Engineer: Which surface of this cupin domain-containing protein from Leisingera aquaemixtae does the nanobody cover?
The target is MPQQGCVEVQNDQFGKEHPWHQHDTDETIVVLNGQLLFYWEGGEAICKSGDVIELPRGVRHGSKASFGDVQYLISFANVDFAR
The starting nanobody is QVQLVESGGGLVQAGGSLRLSCAASESARSLNSFGWFRQAPGPEREFVATIYTGNGNTYYRNSVKGRFTISRDNAKNTVYLQMNNMKPEDTAVYYCAASSIFIRGKADAYAYWGQGTQVTVSS

Predicted structure:
């Protein structure tokens, strides 16, 4: 279970997509390099270096490296990286 | 249906304080991000502050850190913005906004908006 503050670095090549899915944990996503197209049932946004996404468990979402390679962190617990 | 109603705007002298309230309808309880944006004369709404109910994290525009505090009263379903040490550049229409997720500083991540309340800071 990633609730103990597990952090993952993801490196998505241009065109890579993680289509509609959901998780049973809260997640915090921090874009490190590049741009990530992030979408959910309420809309979509282009997230770039330094952008933070707080994603509640159970929210259906997806992401795509639509603008080139993108690198981002995923935290699987309620870790406050900005504090 | 989600409704957000701002109140508490008005005229304040520089250095003064003002507290804004955003009353949210019961349907807004399913949402997880509540925030304040402002629009001075110009084309874009500017991020001010947000609170994410999932972990309680708050986020602020740098120019308001230490002066403004966002908070939420869950029982009243109301979000507040306490604005202290106000400056003329804080003059704007302030909007309450809500969404199912939070993306820092991105107004287009917010699906629901109030109609705004005017805040004017005189020098």
């Amino acid at each position: 279970m990633p609730q103990q503050g597990c952090v993952e670095v993801q490196n998505d090549q241009f065109g890579k997509e993680h289509p509609w899915h959901q998780h049973d944990t809260d997640e915090t996503i921090v874009v490190l390099n590049g741009q990530l197209l992030f979408y959910w049932e309420g809309g979509e946004a282009i997230c770039k270096s330094g952008d933070v996404i707080e994603l509640p468990r159970g929210v259906r979402h997806g992401s795509k490296a639509s603008f080139g390679d993108v690198q981002y962190l995923i935290s699987f617990a309620n870790v406050d990286f900005a504090r | 249906q989600v409704q957000l109603v701002e109140s508490g705007g008005g005229l304040v002298q520089a250095g003064g304080s003002l507290r804004l309230s955003c009353a949210a309808s019961e349907s807004a309880r399913s949402l997880n991000s509540f925030g304040w944006f402002r629009q001075a004369p110009g084309p874009e709404r500017e991020f001010v502050a947000t609170i994410y109910t999932g972990n309680g994290n708050t986020y602020y525009r740098n120019s308001v850190k230490g002066r403004f505090t966002i908070s939420r009263d869950n029982a009243k379903n109301t979000v507040y913005l306490q604005m202290n040490n106000m400056k003329p550049e804080d003059t704007a229409v302030y909007y309450c906004a809500a969404s199912s997720i939070f993306i820092r500083g991105k107004a287009d991540a917010y699906a629901y908006w109030g109609q705004g309340t005017q805040v004017t800071v005189s020098s």

Analyst: Mostly the strands bearing target F38, W40 and D51 through E54, plus P56 in a loop. The binder's CDR3 pairs backbones with target V52 and E54 and packs against W40, while CDR2 meets E54 and P56. Numbering is sequential along each chain. All structures and outcomes here are computed, not measured.

Engineer: Is G54V+A111P favourable for binding?

Analyst: Favourable, by prediction. Binder G54 in CDR2 has no steady contact, whereas valine packs against target P56. In CDR3, proline turns a glancing contact with target G42 into packing. Either substitution could explain the gain, and both enter the baseline.

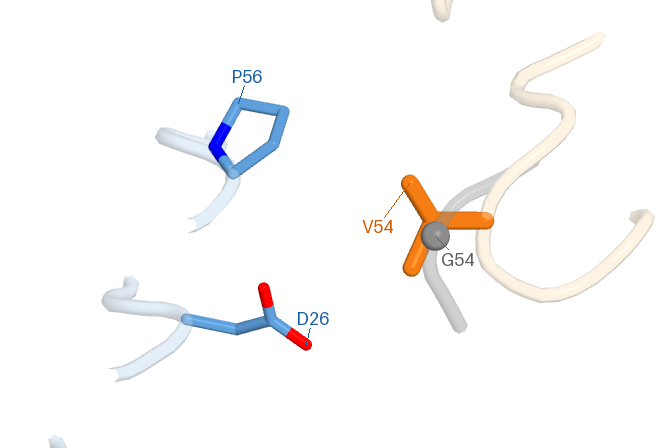
G54V beside target D26 and P56, with the old side chain gray, the new orange and target residues blue. Only one of the repeated predictions is pictured each time, with dashes for its possible hydrogen bonds; only those that persist from model to model count as bonds in the text.

Engineer: Does N32M+S99M gain or lose affinity?

Analyst: It loses much predicted affinity. Binder N32 in CDR1 rests on target P56, and S99 in CDR3 grazes target W40. With two methionines, no reliable pose emerges, and their effects cannot be separated.

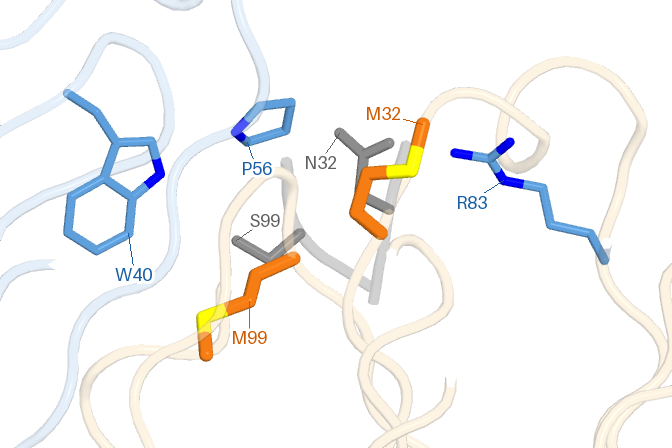
N32M+S99M near target W40, P56 and R83.

Engineer: Does Y52F+S99E raise, lower or preserve binding?

Analyst: It lowers predicted binding sharply, with no dependable pose. Binder Y52, which lies against target E54 and P56, loses its hydroxyl, while position 99 gains bulk and charge. Either could be responsible.

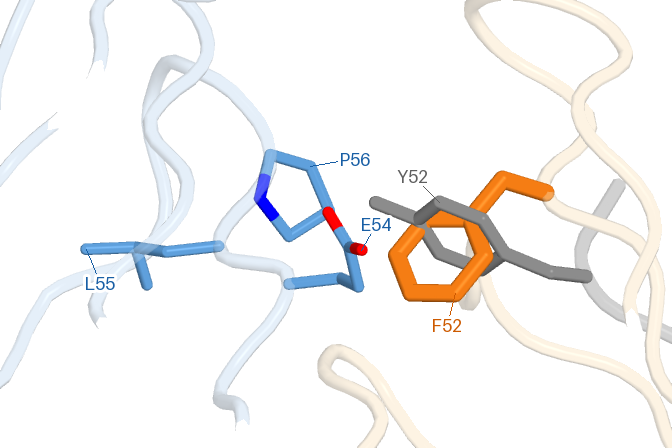
Y52F beside target E54, L55 and P56.

Engineer: Is binding stronger or weaker with S99Q alone?

Analyst: Much weaker, as modelled, and the pose is again uncertain. Serine hardly meets target W40, yet all three larger replacements fare badly, suggesting little room here. That could account for the previous two losses, leaving N32M and Y52F unjudged.

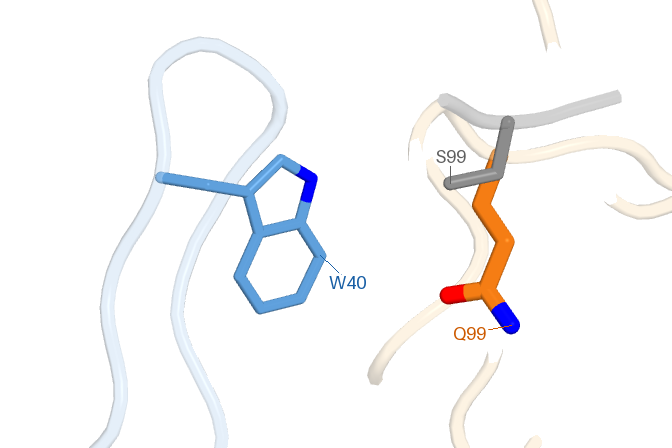
S99Q beside target W40.

Engineer: Is F102L worse at binding than the baseline?

Analyst: No, it is predicted to be far better, and joins the baseline. Like phenylalanine, leucine packs on target E54 and keeps their backbone hydrogen bond. Binder I101 gains packing on target P56, so perhaps a smaller nonpolar side chain lets CDR3 settle more snugly.

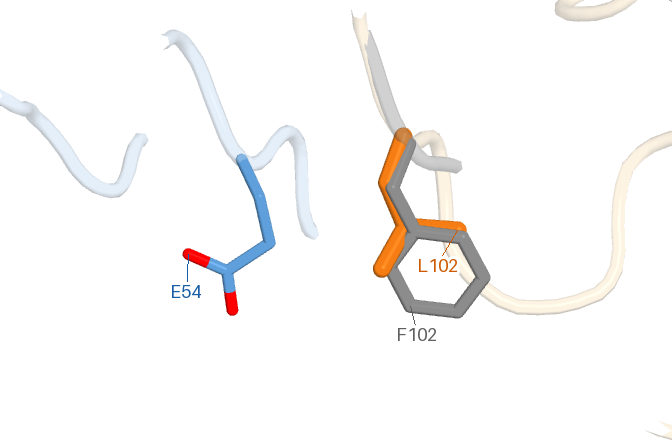
F102L beside target E54.

Engineer: How would you classify L102K?

Analyst: Strongly affinity-reducing, in the prediction. Lysine keeps leucine's contacts and adds a salt bridge to target E54. However, binder R104 loses its own bridge to E54, and binder I101 leaves target P56. The new charge may merely compete with the arginine.

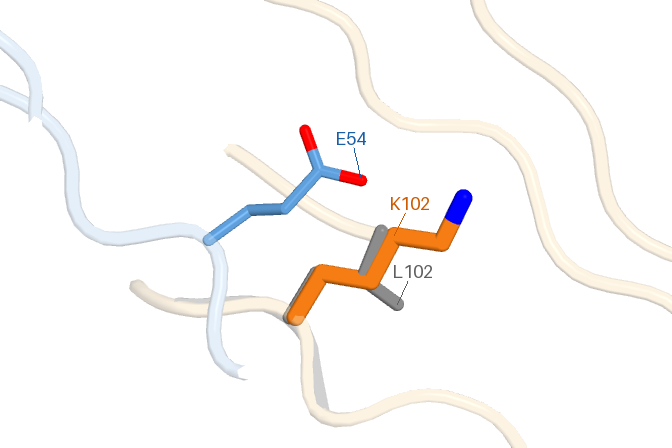
L102K beside target E54.

Engineer: Is I101M+R104M favourable or unfavourable?

Analyst: Very unfavourable, as computed, with no trustworthy pose. In the baseline, binder I101 packs against target F38, W40 and P56, while R104 holds target V52 and E54. The pair removes both a branched shape and a positive charge, so the cause is unresolved.

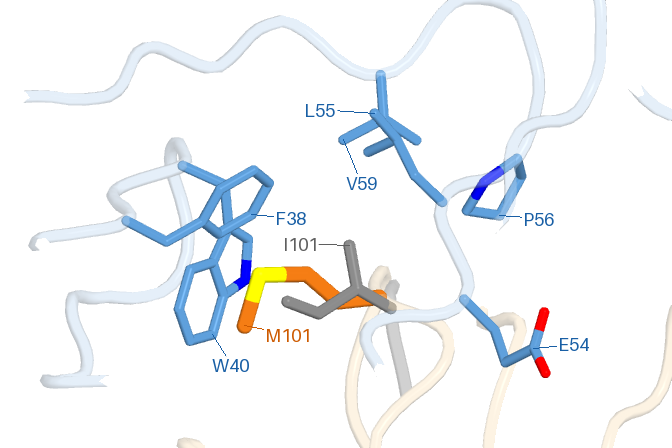
I101M, laid onto the baseline pose, near target F38, W40 and P56.

Engineer: Does P111L gain or lose affinity?

Analyst: It loses predicted affinity. Proline packs on target G42, which leucine only brushes, and new packing of binder I103 on target W40 does not compensate. A compact residue probably fits better against that loop.

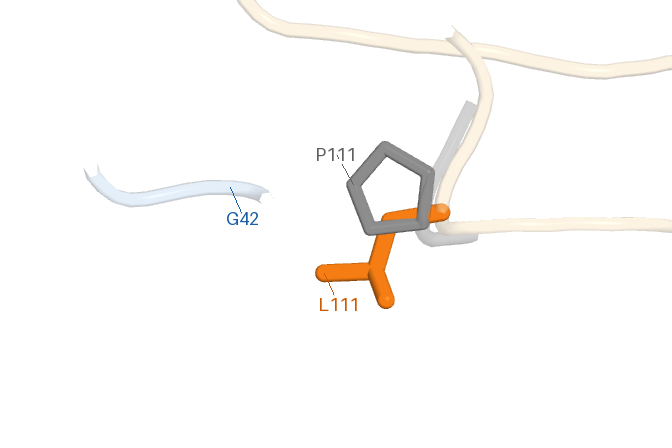
P111L beside target G42.

Engineer: What does V54Y+I103Y do to binding?

Analyst: It lowers predicted binding greatly, and the pose becomes unreliable. Binder V54 sits against target P56, and I103 against target C47 and I53. Tyrosine may be too bulky at either site.

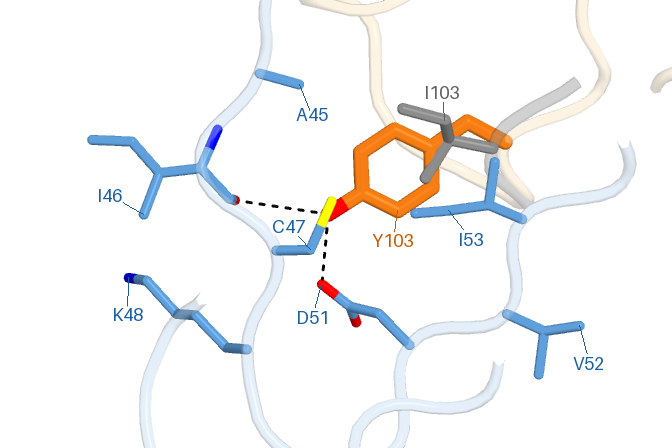
I103Y near target C47, V52 and I53.

Engineer: Stronger or weaker with S100I+R104M?

Analyst: Far weaker, by prediction. Binder position 100 trades a hydrogen bond to target W40 for packing on W40 and V59. Methionine at 104 keeps hold of target V52 but cannot form the E54 salt bridge. Binder N57 and Y59 gain hydrogen bonds to E54, yet packing on target P56, C47 and G42 is lost elsewhere. Neither substitution is isolated.

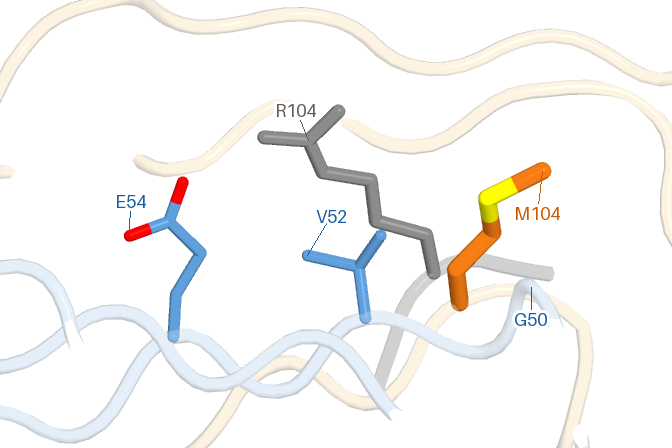
R104M near target G50, V52 and E54.

Engineer: Is D108E+P111T worse than the baseline?

Analyst: No, its predicted binding is better. Binder D108 only skims target W40, E44 and A45, whereas the longer glutamate packs on A45. Threonine keeps the packing on target G42 and hydrogen-bonds to its backbone, which proline cannot do. Although binder I101 lets go of target P56, both substitutions enter the baseline, their separate shares unknown.

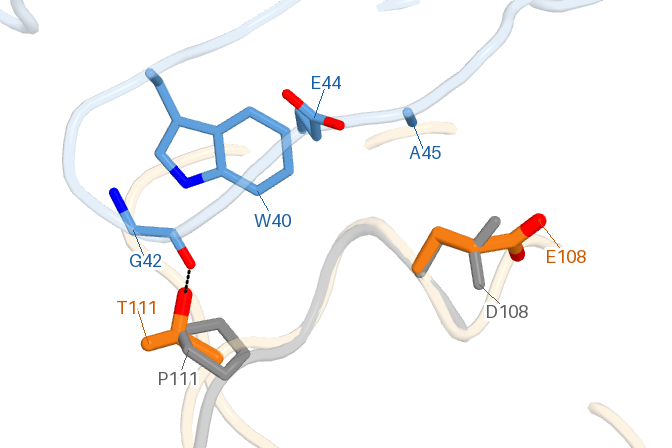
D108E+P111T near target W40, G42, E44 and A45.

Engineer: Where would you class N32Y+R104N?

Analyst: Markedly affinity-reducing, as modelled. Tyrosine at 32 still meets target P56. Asparagine at 104 adds a hydrogen bond to target V52's backbone but gives up the E54 salt bridge. Binder N57 and Y59 again bond to E54, while binder V54 and T111 lose their packing. The missing charge is a plausible, unproven cause.

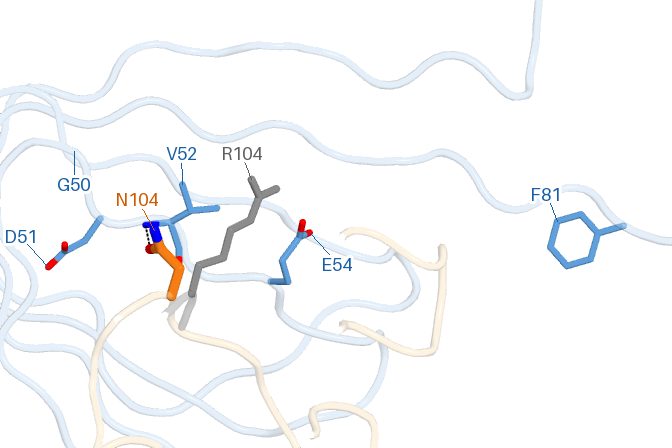
R104N near target D51, V52 and E54.

Engineer: Is Y52L+R104K favourable?

Analyst: Highly unfavourable, by prediction. Leucine at 52 keeps target E54 but loses P56, as does binder V54. Lysine retains the positive charge and the V52 contacts, yet forms no bridge to E54. Arginine's reach may matter, though Y52L clouds the comparison.

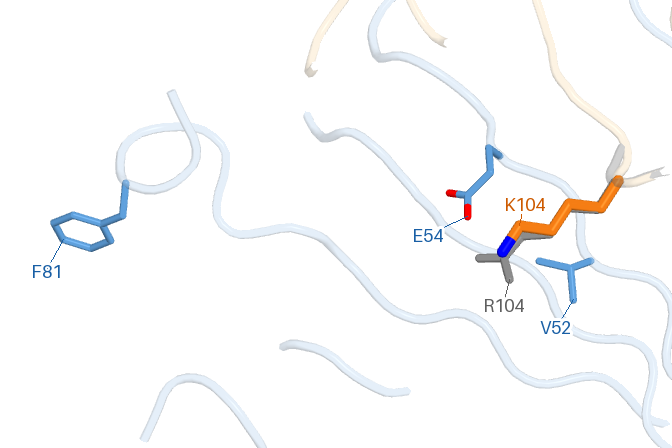
R104K near target V52, E54 and F81.

Engineer: Does L102K+R104K gain or lose affinity?

Analyst: It loses a great deal of predicted affinity. Both backbone hydrogen bonds persist, but neither lysine forms a salt bridge with target E54, and position 104 stops packing on target V52. L102K is already costly alone, so R104K's share is unclear.

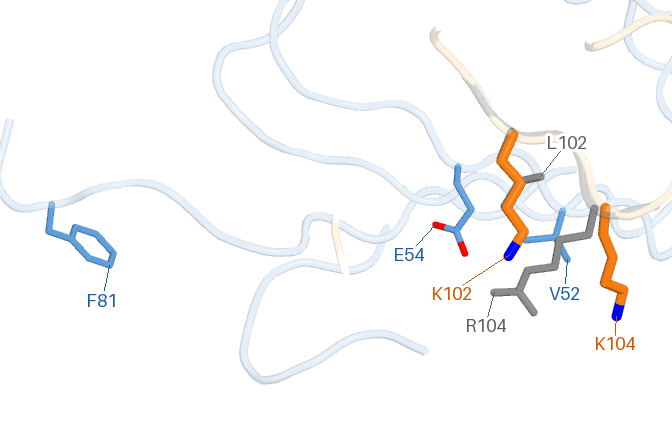
L102K+R104K near target V52, E54 and F81.

Engineer: Does Y52T+L102Q raise or lower binding?

Analyst: It lowers predicted binding steeply. Glutamine preserves leucine's contacts with target E54, but threonine loses the tyrosine's hold on E54 and P56, and binder V54 also leaves P56. That suggests the aromatic ring supports CDR2, although a polar residue at 102 may contribute.

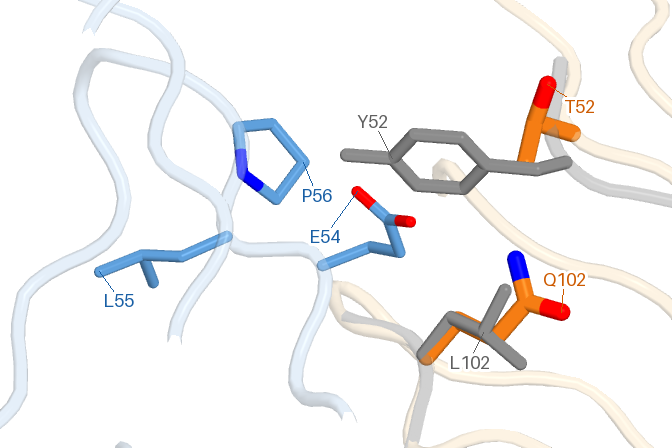
Y52T+L102Q near target E54, L55 and P56.

Engineer: Is I101R a stronger or weaker binder?

Analyst: Far weaker, as computed, with no convincing pose. Isoleucine packs against target F38 and W40, an aromatic patch that probably suits a long, charged side chain poorly.

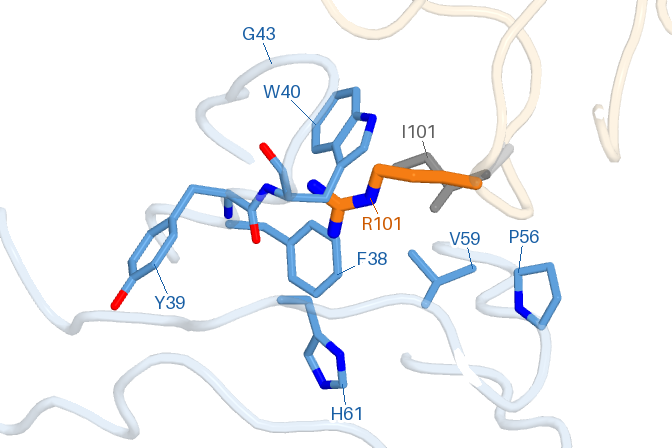
I101R, laid onto the baseline pose, near target F38, W40 and P56.

Engineer: Which design comes out best overall?

Analyst: The one carrying G54V+F102L+D108E+A111T, with a confidently modelled interface and far better predicted binding than the start.
Its sequence is QVQLVESGGGLVQAGGSLRLSCAASESARSLNSFGWFRQAPGPEREFVATIYTVNGNTYYRNSVKGRFTISRDNAKNTVYLQMNNMKPEDTAVYYCAASSILIRGKAEAYTYWGQGTQVTVSS

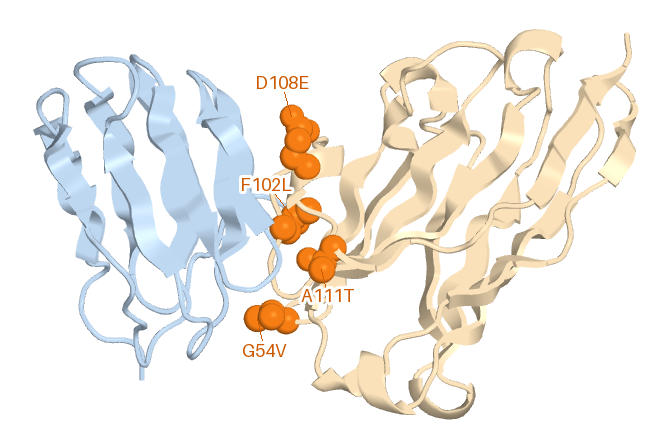
The final complex, with the target pale blue, the binder pale orange and side chains differing from the start as orange spheres.

Engineer: What does this target want from a binder?

Analyst: The predictions favour a CDR3 that pairs backbones with target E54 and V52, through a compact nonpolar L102 and through R104, which also forms a salt bridge to E54. Branched nonpolar I101 covers target F38 and W40, and I103 covers C47 and I53. Binder N32, aromatic Y52 and small nonpolar V54 surround target P56. Binder K106 pairs with target D51, E108 reaches A45, and T111 offers a hydrogen bond to G42.

The predictions argue against enlarging binder position 99, lysine at 102, arginine at 101 and leucine at 111. Replacing Y52 or R104 also looks risky, though that evidence comes only from paired substitutions.